# Mutating a minibinder against an HTH LytTR-type domain

Target sequence: MQVKIEIDPAATDPVVTIRTATLTPALNQLVTQLQSQTPTLTFFQGDTEYYLDLNEILFFEVSDRRTWAHTATGLYQVKWRLKDLEARLPHHFLRCAKSVILNLHQIYSLTRNLTGCEIHFAHTDKRVFVSRHYYQALRDALAERMN

Starting binder sequence: GEEEILRLADRLEERLEADPSPETFLAFAREAKARGKLRMTAPQVRFIHRAYFGGLLSEDAKRAFQAFEELAR

The predicted pose of the binder on its target:
């Protein structure tokens, strides 16, 4: 397999292009690994920086004019606006409220009710409530991204 | 019936999308109750409140929600 690297000072994100006659299982595995790569985010508790894996994040939310990242056991500040996170995060992070981005891979259960649905995560009592306004987009994203 | 509840929920959500504040939340409830049209139960209102104000609720948002629950009873 030939690998070429092109440096572009104007680029914001790397782009990987695979040109092949046949998509082998080995190439599929490589593509899967590349697609799981996360943007570089720094998480804060006060003056302390943390370098968490994105797969640990349950959801991001805005509260008190700050953007917070929730894990099952912790709470961290992120210095990005929610819209900037939405533009840069992997597609399994879905905006499910004006103030919330949900990690679809962390959903343990979903309970429907008349006004929306309640999202539960493993090993924590944290919840995300998704109103009817956002529910159809959530259903569509779950059907598409979890397949 | 359920259709009226859903219509009220849609209107509340439209206002919260435009201005997600505790004041907007309470103003809607007072207007609906004054006109005898508040049909949503406290659990349904709590659900929408949590959907728009998240798990990190400010004290002002918590007090506004408690005041709304008392109006809805």
């Amino acid at each position: 397999m030939q690998v070429k690297i092109e440096i572009d000072p104007a680029a914001t994100d790397p782009v990987v292009t695979i040109r092949t006659a046949t998509l082998t299982p080995a190439l599929n595995q490589l593509v899967t690994q590349l697609q799981s790569q996360t943007p570089t985010l720094t998480f804060f508790q006060g003056d302390t920086e943390y370098y968490l894996d994105l797969n640990e994040i349950l959801f991001f939310e805005v509260s008190d004019r700050r953007t917070w990242a929730h894990t099952a056991t912790g709470l961290y500040q992120v210095k990005w606006r929610l819209k900037d996170l939405e533009a840069r995060l992997p597609h399994h992070f879905l905006r499910c409220a004006k103030s919330v981005i949900l990690n679809l891979h962390q959903i343990y259960s979903l309970t429907r009710n008349l006004t929306g649905c309640e999202i539960h995560f493993a090993h924590t009592d944290k919840r995300v409530f998704v109103s009817r306004h956002y529910y159809q987009a959530l259903r569509d994203a779950l059907a598409e991204r979890m397949n | 019936g359920e259709e009226e509840i859903l219509r009220l929920a849609d209107r509340l959500e439209e206002r919260l999308e435009a201005d997600p504040s505790p004041e907007t939340f309470l103003a809607f409830a007072r207007e609906a109750k004054a006109r005898g049209k508040l049909r949503m139960t406290a659990p349904q209102v709590r659900f929408i409140h949590r959907a728009y104000f998240g798990g990190l609720l400010s004290e002002d948002a918590k007090r506004a929600f408690q005041a709304f629950e008392e109006l809805a009873r």

The target was an HTH LytTR-type domain-containing protein from Limosilactobacillus ingluviei, and the binder was a helical design of 73 residues. The site on the target included a strand surface bearing Phe59, Glu61, Ser63, Trp68, His70 and Leu75, and loops around Lys98 and Thr115. It also took in the stretch from Lys126 to Tyr134, which runs from a loop through a strand into a helix.

All structures and effects on binding were predicted by computer, and none was measured. Each mutant was made from the best design so far, called the reference, and compared with it.

## The strand surface and Arg132

G55E made the design far more likely to bind, by the model. The starting binder had no reliable placement on the target. In the mutant, the new loop residue Glu55 lay against target Phe59, His70 and Lys126 and formed a backbone hydrogen bond with target Glu61. Glycine is flexible and has no side chain to pack, so glutamate may have both steadied the loop and given it a surface to dock with. This mutant became the reference.

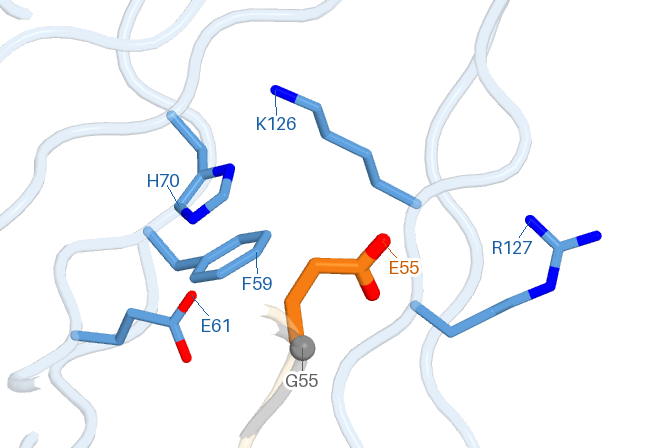
G55E is shown with the old residue in gray, the new side chain in orange, and target Phe59, Glu61, His70, Lys126 and Arg127 in blue. The close-ups each come from a single predicted structure, whose polar contacts are dashed; the text goes by what most predictions agree on, which may be fewer bonds.

L6E, in helix 1, was expected to hurt. The binder's Leu6 had rested against target Leu114 and Arg132. Glutamate formed a salt bridge with the arginine but gave up Leu114, and binder Tyr52 lost its backbone hydrogen bond to target Ser99. The new charge pair apparently did not repay the loss of nonpolar packing, and leucine stayed.

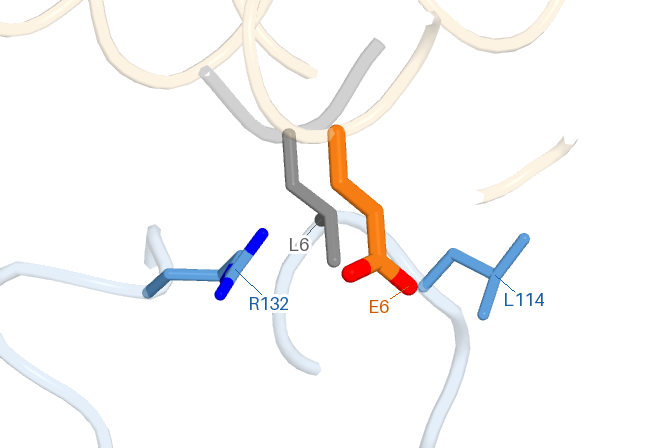
L6E is shown beside target Leu114 and Arg132.

With D10E/Q44D/S58I, the model found binding far less likely. In the reference, Asp10 in helix 1 paired with target Arg132, Gln44 in helix 3 leaned on target Thr115, and the loop residue Ser58 grazed target Asp64. The mutant could not be placed with confidence, so there were no new contacts to show which mutation did the damage. All three were dropped.

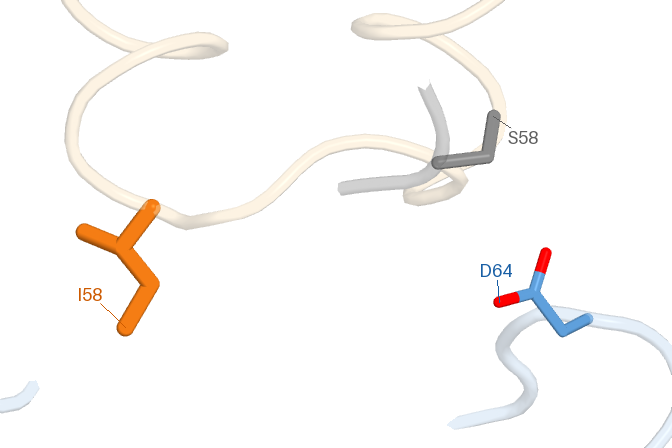
S58I is shown near target Asp64, with the mutant laid onto the reference pose.

## Around Ser99, Trp68 and Tyr134

Y52K, in helix 3, was expected to hurt badly. The binder's Tyr52 had made a backbone hydrogen bond with target Ser99, and with lysine no dependable complex emerged. A backbone bond does not itself require tyrosine, so the ring may have helped position this part of the helix, or a positive charge may have been unwelcome near target Lys98.

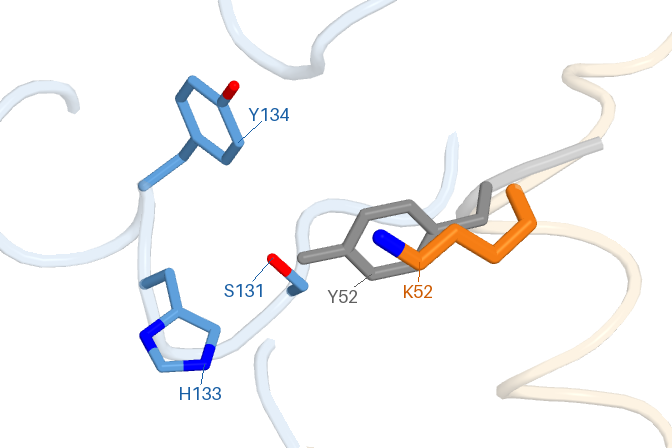
Y52K is shown with target Ser131, His133 and Tyr134.

The loop mutant L56F was less likely to bind, by the model. Binder Leu56 had nestled among target Glu61, Ser63, Trp68, His70 and Leu75, with backbone hydrogen bonds to Glu61 and Ser63. Phenylalanine kept only the bond to Ser63 and the contact with Leu75, while its neighbor Glu55 lost its packing against target Phe59, His70 and Lys126. The larger ring probably fitted poorly and displaced the loop.

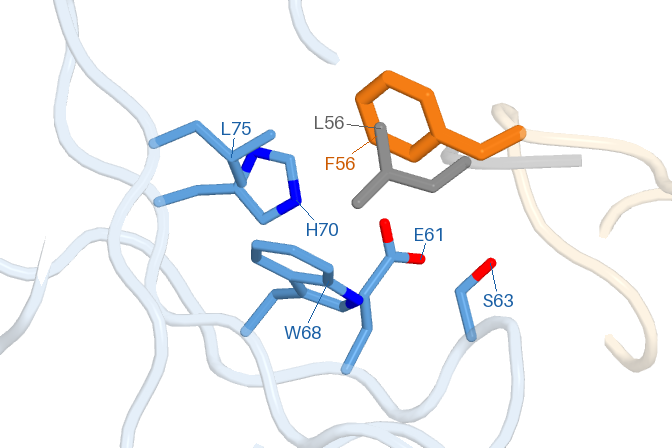
L56F is shown among target Glu61, Ser63, Trp68, His70 and Leu75.

E17F, in helix 1, left the design far less likely to bind in the model. Binder Glu17 had lain against target His133 and Tyr134, with a hydrogen bond to Tyr134 and a backbone hydrogen bond to target Lys98. The mutant had no convincing docked position. Phenylalanine cannot accept hydrogen bonds as a carboxylate does, which may explain the loss. The reference still carried G55E alone.

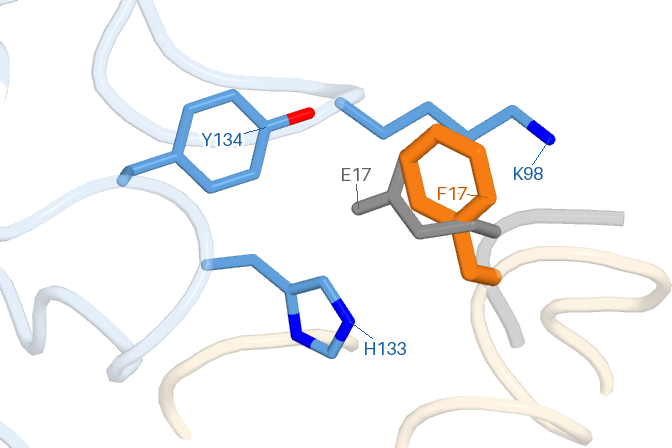
E17F is shown with target Lys98, His133 and Tyr134.

## The Thr115 and Lys98 loops

Q44S was expected to help greatly. The binder's Gln44 had simply rested on target Thr115, whereas serine kept that contact and added a hydrogen bond. Further along helix 3, Phe47 gained contact with target Ser131 and Ile48 with Thr115, although binder Glu13 lost a hydrogen bond to the backbone of target His133. The shorter side chain plausibly let the helix settle closer. G55E/Q44S became the reference.

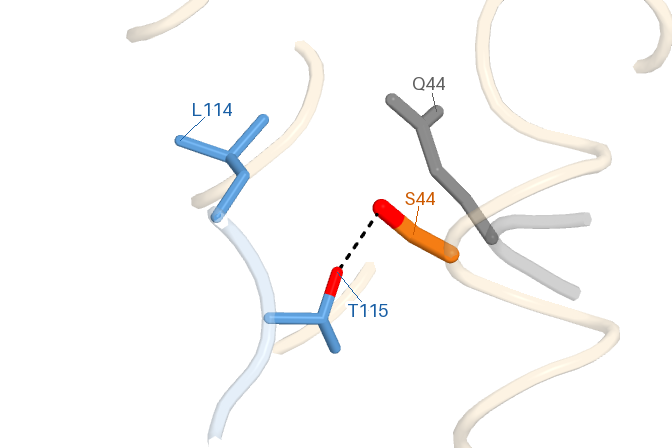
Q44S is shown beside target Leu114 and Thr115.

E2D/P20D/I48L made binding far less likely, by the model. Binder Glu2 in helix 1 had touched target Leu114, the loop residue Pro20 had met target Lys98, and Ile48 had met target Thr115. No trustworthy placement remained, and the effects of the three mutations could not be separated.

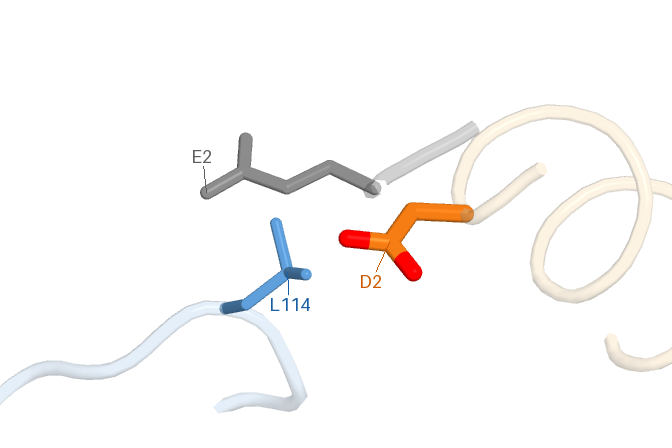
E2D is shown next to target Leu114.

P20D/I48L/L57P was expected to do considerable harm. It altered the same contacts with target Lys98 and Thr115, and also replaced binder Leu57, a loop residue that only brushed target Ser63. Again the model could not settle on a complex. Proline restricts the backbone and might have distorted the loop beside binder Glu55 and Leu56, but it was not tested alone.

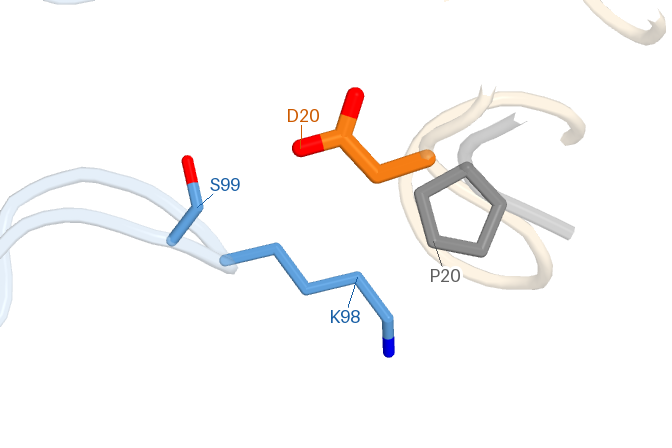
P20D is shown near target Lys98 and Ser99, with the mutant superimposed on the reference pose.

R11E was expected to make no real difference. Neither arginine nor glutamate at this helix 1 position held a lasting contact with the target, which probably explains why reversing the charge was tolerated. The reference kept arginine.

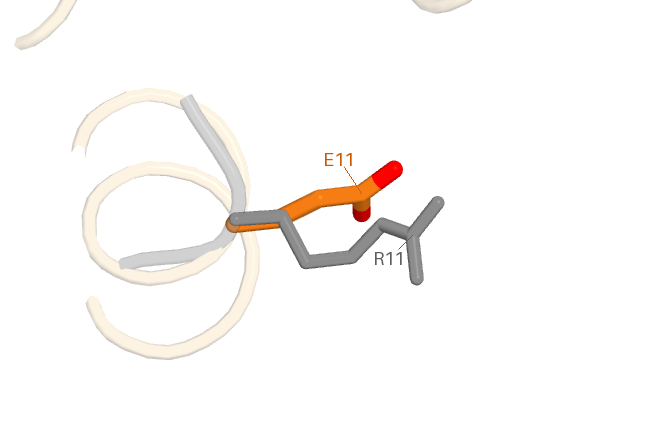
R11E is shown with no target residue close enough to be drawn.

By the model, P20D/I48L/A61E was far less likely to bind. Binder Pro20 and Ile48 had contacted target Lys98 and Thr115, while Ala61, in helix 4, had no regular partner on the target. The mutant lacked a reliable docked structure, and the contacts did not reveal why.

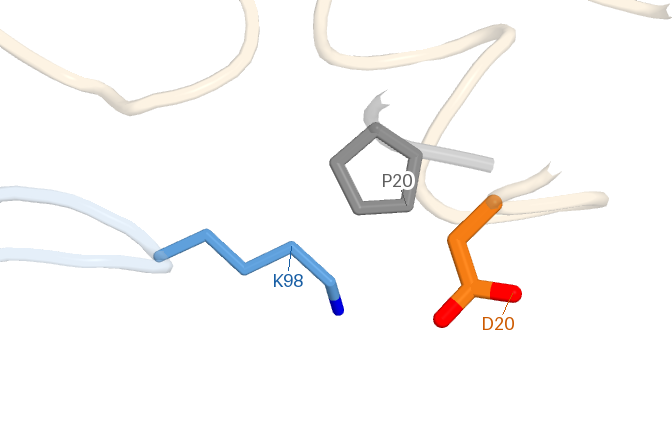
P20D is shown by target Lys98, with the mutant overlaid on the reference pose.

P20D/T41I/I48L was expected to help. Binder Asp20 and Leu48 preserved the contacts with target Lys98 and Thr115, and position 41 in helix 3 made no consistent contact as either threonine or isoleucine. Binder Tyr52 gained packing against Lys98, while Phe47 lost its contact with target Ser131.

The P20D/I48L pair had fared badly with three other companions, so it was evidently acceptable in the right setting. Isoleucine suits a helix better than threonine and may have stabilized the binder, but the contacts did not explain the reversal, and T41I was never tried alone. All three mutations entered the reference.

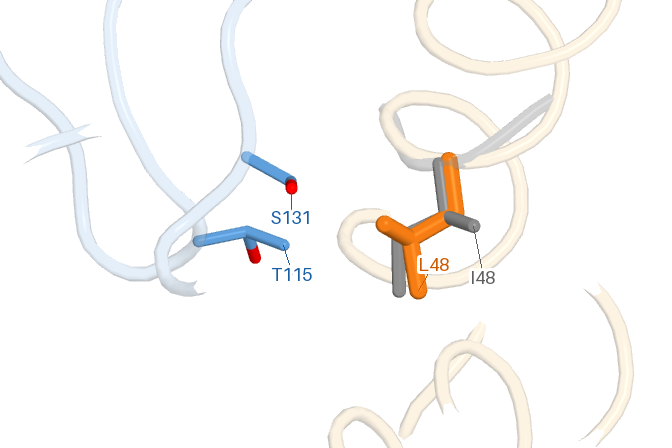
I48L is shown with target Thr115 and Ser131.

## From Ser131 to His133

E13L/D20Q/S58Y was expected to hurt substantially. In helix 1, Leu13 still lay against target His133 but could not make the hydrogen bond that Glu13 had formed with target Ser131. Binder Gln20 stayed on target Lys98, and Tyr58 pressed against target Asp64, where serine had only skimmed Ser63 and Asp64. Elsewhere, binder Ser44, Tyr52 and Glu55 lost their packing against target Thr115, Lys98 and Lys126, respectively. Such scattered losses suggested that the whole binder had shifted, though no single mutation could be blamed.

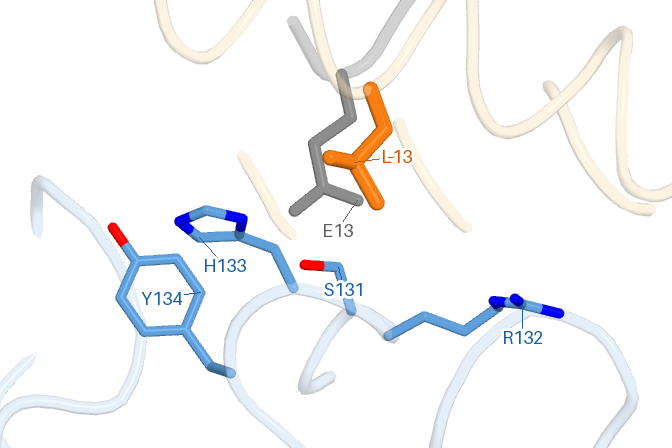
E13L is shown with target Ser131, Arg132, His133 and Tyr134.

D10N left the modelled likelihood of binding about the same. Binder Asp10 had formed a salt bridge with target Arg132, and neutral asparagine made no stable contact in its place. The bridge therefore seemed to contribute little, as is common for charge pairs exposed to water. Aspartate was retained.

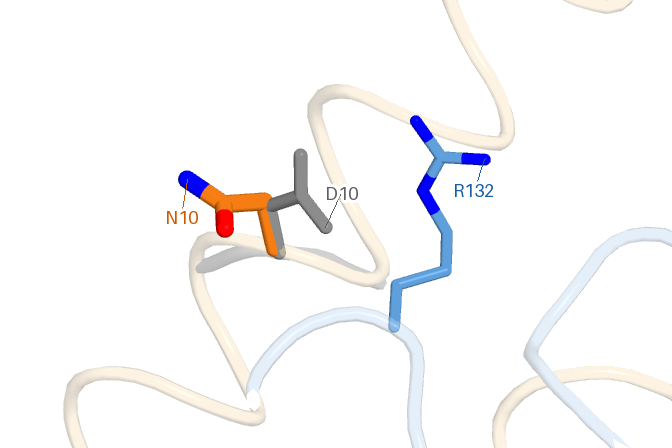
D10N is shown beside target Arg132.

## Phe129, the strand surface and Lys98

The model rated L16Q/R50M/L56H less likely to bind. Binder position 16, in helix 1, stayed in marginal contact with target Lys98, and Met50 in helix 3 lay against target Phe129 as Arg50 had. His56 kept leucine's backbone hydrogen bonds to target Glu61 and Ser63 and its packing against Trp68 and Leu75. It no longer packed against Ser63, which gained a backbone hydrogen bond with binder Ser58. These small changes did not readily account for the result.

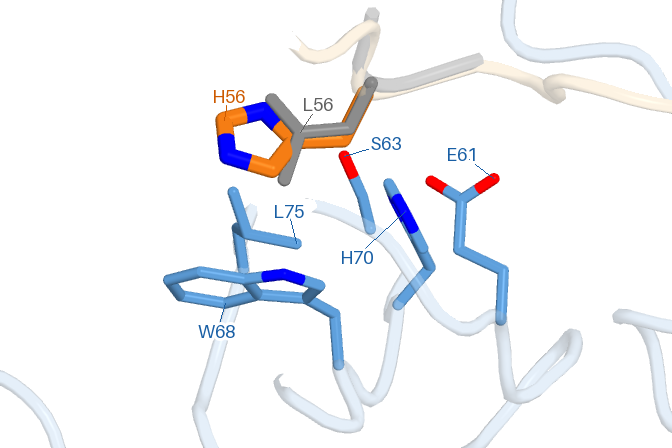
L56H from the triple mutant is shown with target Glu61, Ser63, Trp68, His70 and Leu75.

L56H alone was expected neither to help nor to hurt. Histidine made the same contacts as in the triple mutant, and the bond between binder Ser58 and target Ser63 appeared again. The position could thus accept a ring, perhaps because histidine is smaller and more polar than phenylalanine. This pointed to L16Q, R50M or the combination of mutations as the source of the preceding setback. The reference kept leucine.

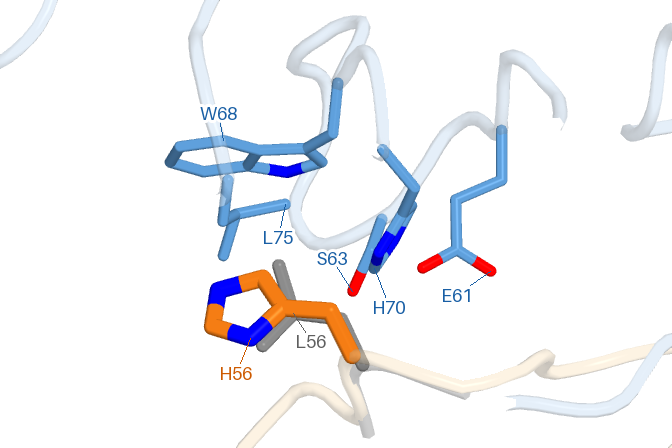
L56H as a single mutation is shown with target Glu61, Ser63, Trp68, His70 and Leu75.

With Y52R, binding became far less likely, by the model. Like tyrosine, arginine packed against target Lys98 and made the backbone hydrogen bond to target Ser99. It even added a hydrogen bond to Ser99, and binder Asp20 gained a salt bridge with Lys98. However, its positive charge sat close to that same lysine. Repulsion, loss of the aromatic ring, or both would fit the results for Y52R and Y52K alike.

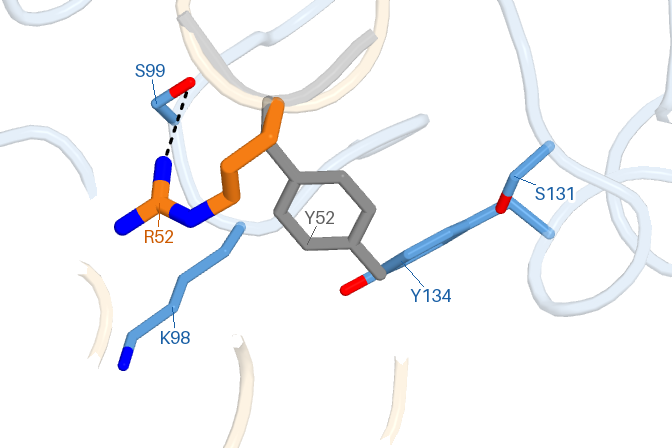
Y52R is shown with target Lys98, Ser99, Ser131 and Tyr134.

## The whole interface

The best design overall was P20D/T41I/Q44S/I48L/G55E. By the model, it was far more likely to bind than the starting design, and its interface was predicted with confidence.

Final binder sequence: GEEEILRLADRLEERLEADDSPETFLAFAREAKARGKLRMIAPSVRFLHRAYFGELLSEDAKRAFQAFEELAR

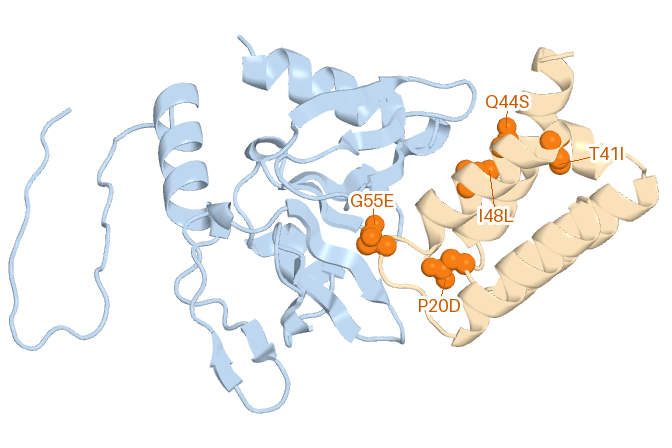
The final complex is shown with the target in pale blue, the binder in pale orange, and the side chains that differ from the start as orange spheres.

The predictions most clearly favored two binder residues: glutamate at 55, lying against target Phe59, His70 and Lys126, and a small hydrogen-bonding serine at 44, facing target Thr115. Position 56 suited leucine or histidine, with backbone bonds to target Glu61 and Ser63. In helix 3, tyrosine was preferred at 52, beside target Lys98 and Ser99. Binder Phe47 packed broadly from target Asn113 to Cys117 and against Phe129 and Val130, though it was never varied. Binder Asp20, Ile41 and Leu48 were supported only as a set.

In helix 1, the predictions favored nonpolar leucine at 6, against target Leu114, and hydrogen-bonding glutamate at 17, against target Tyr134. The charges at binder positions 10 and 11 appeared to matter little. The choices to avoid, by the model, were a positive side chain at 52, phenylalanine at 17 or 56, and trading the nonpolar packing at 6 for a salt bridge.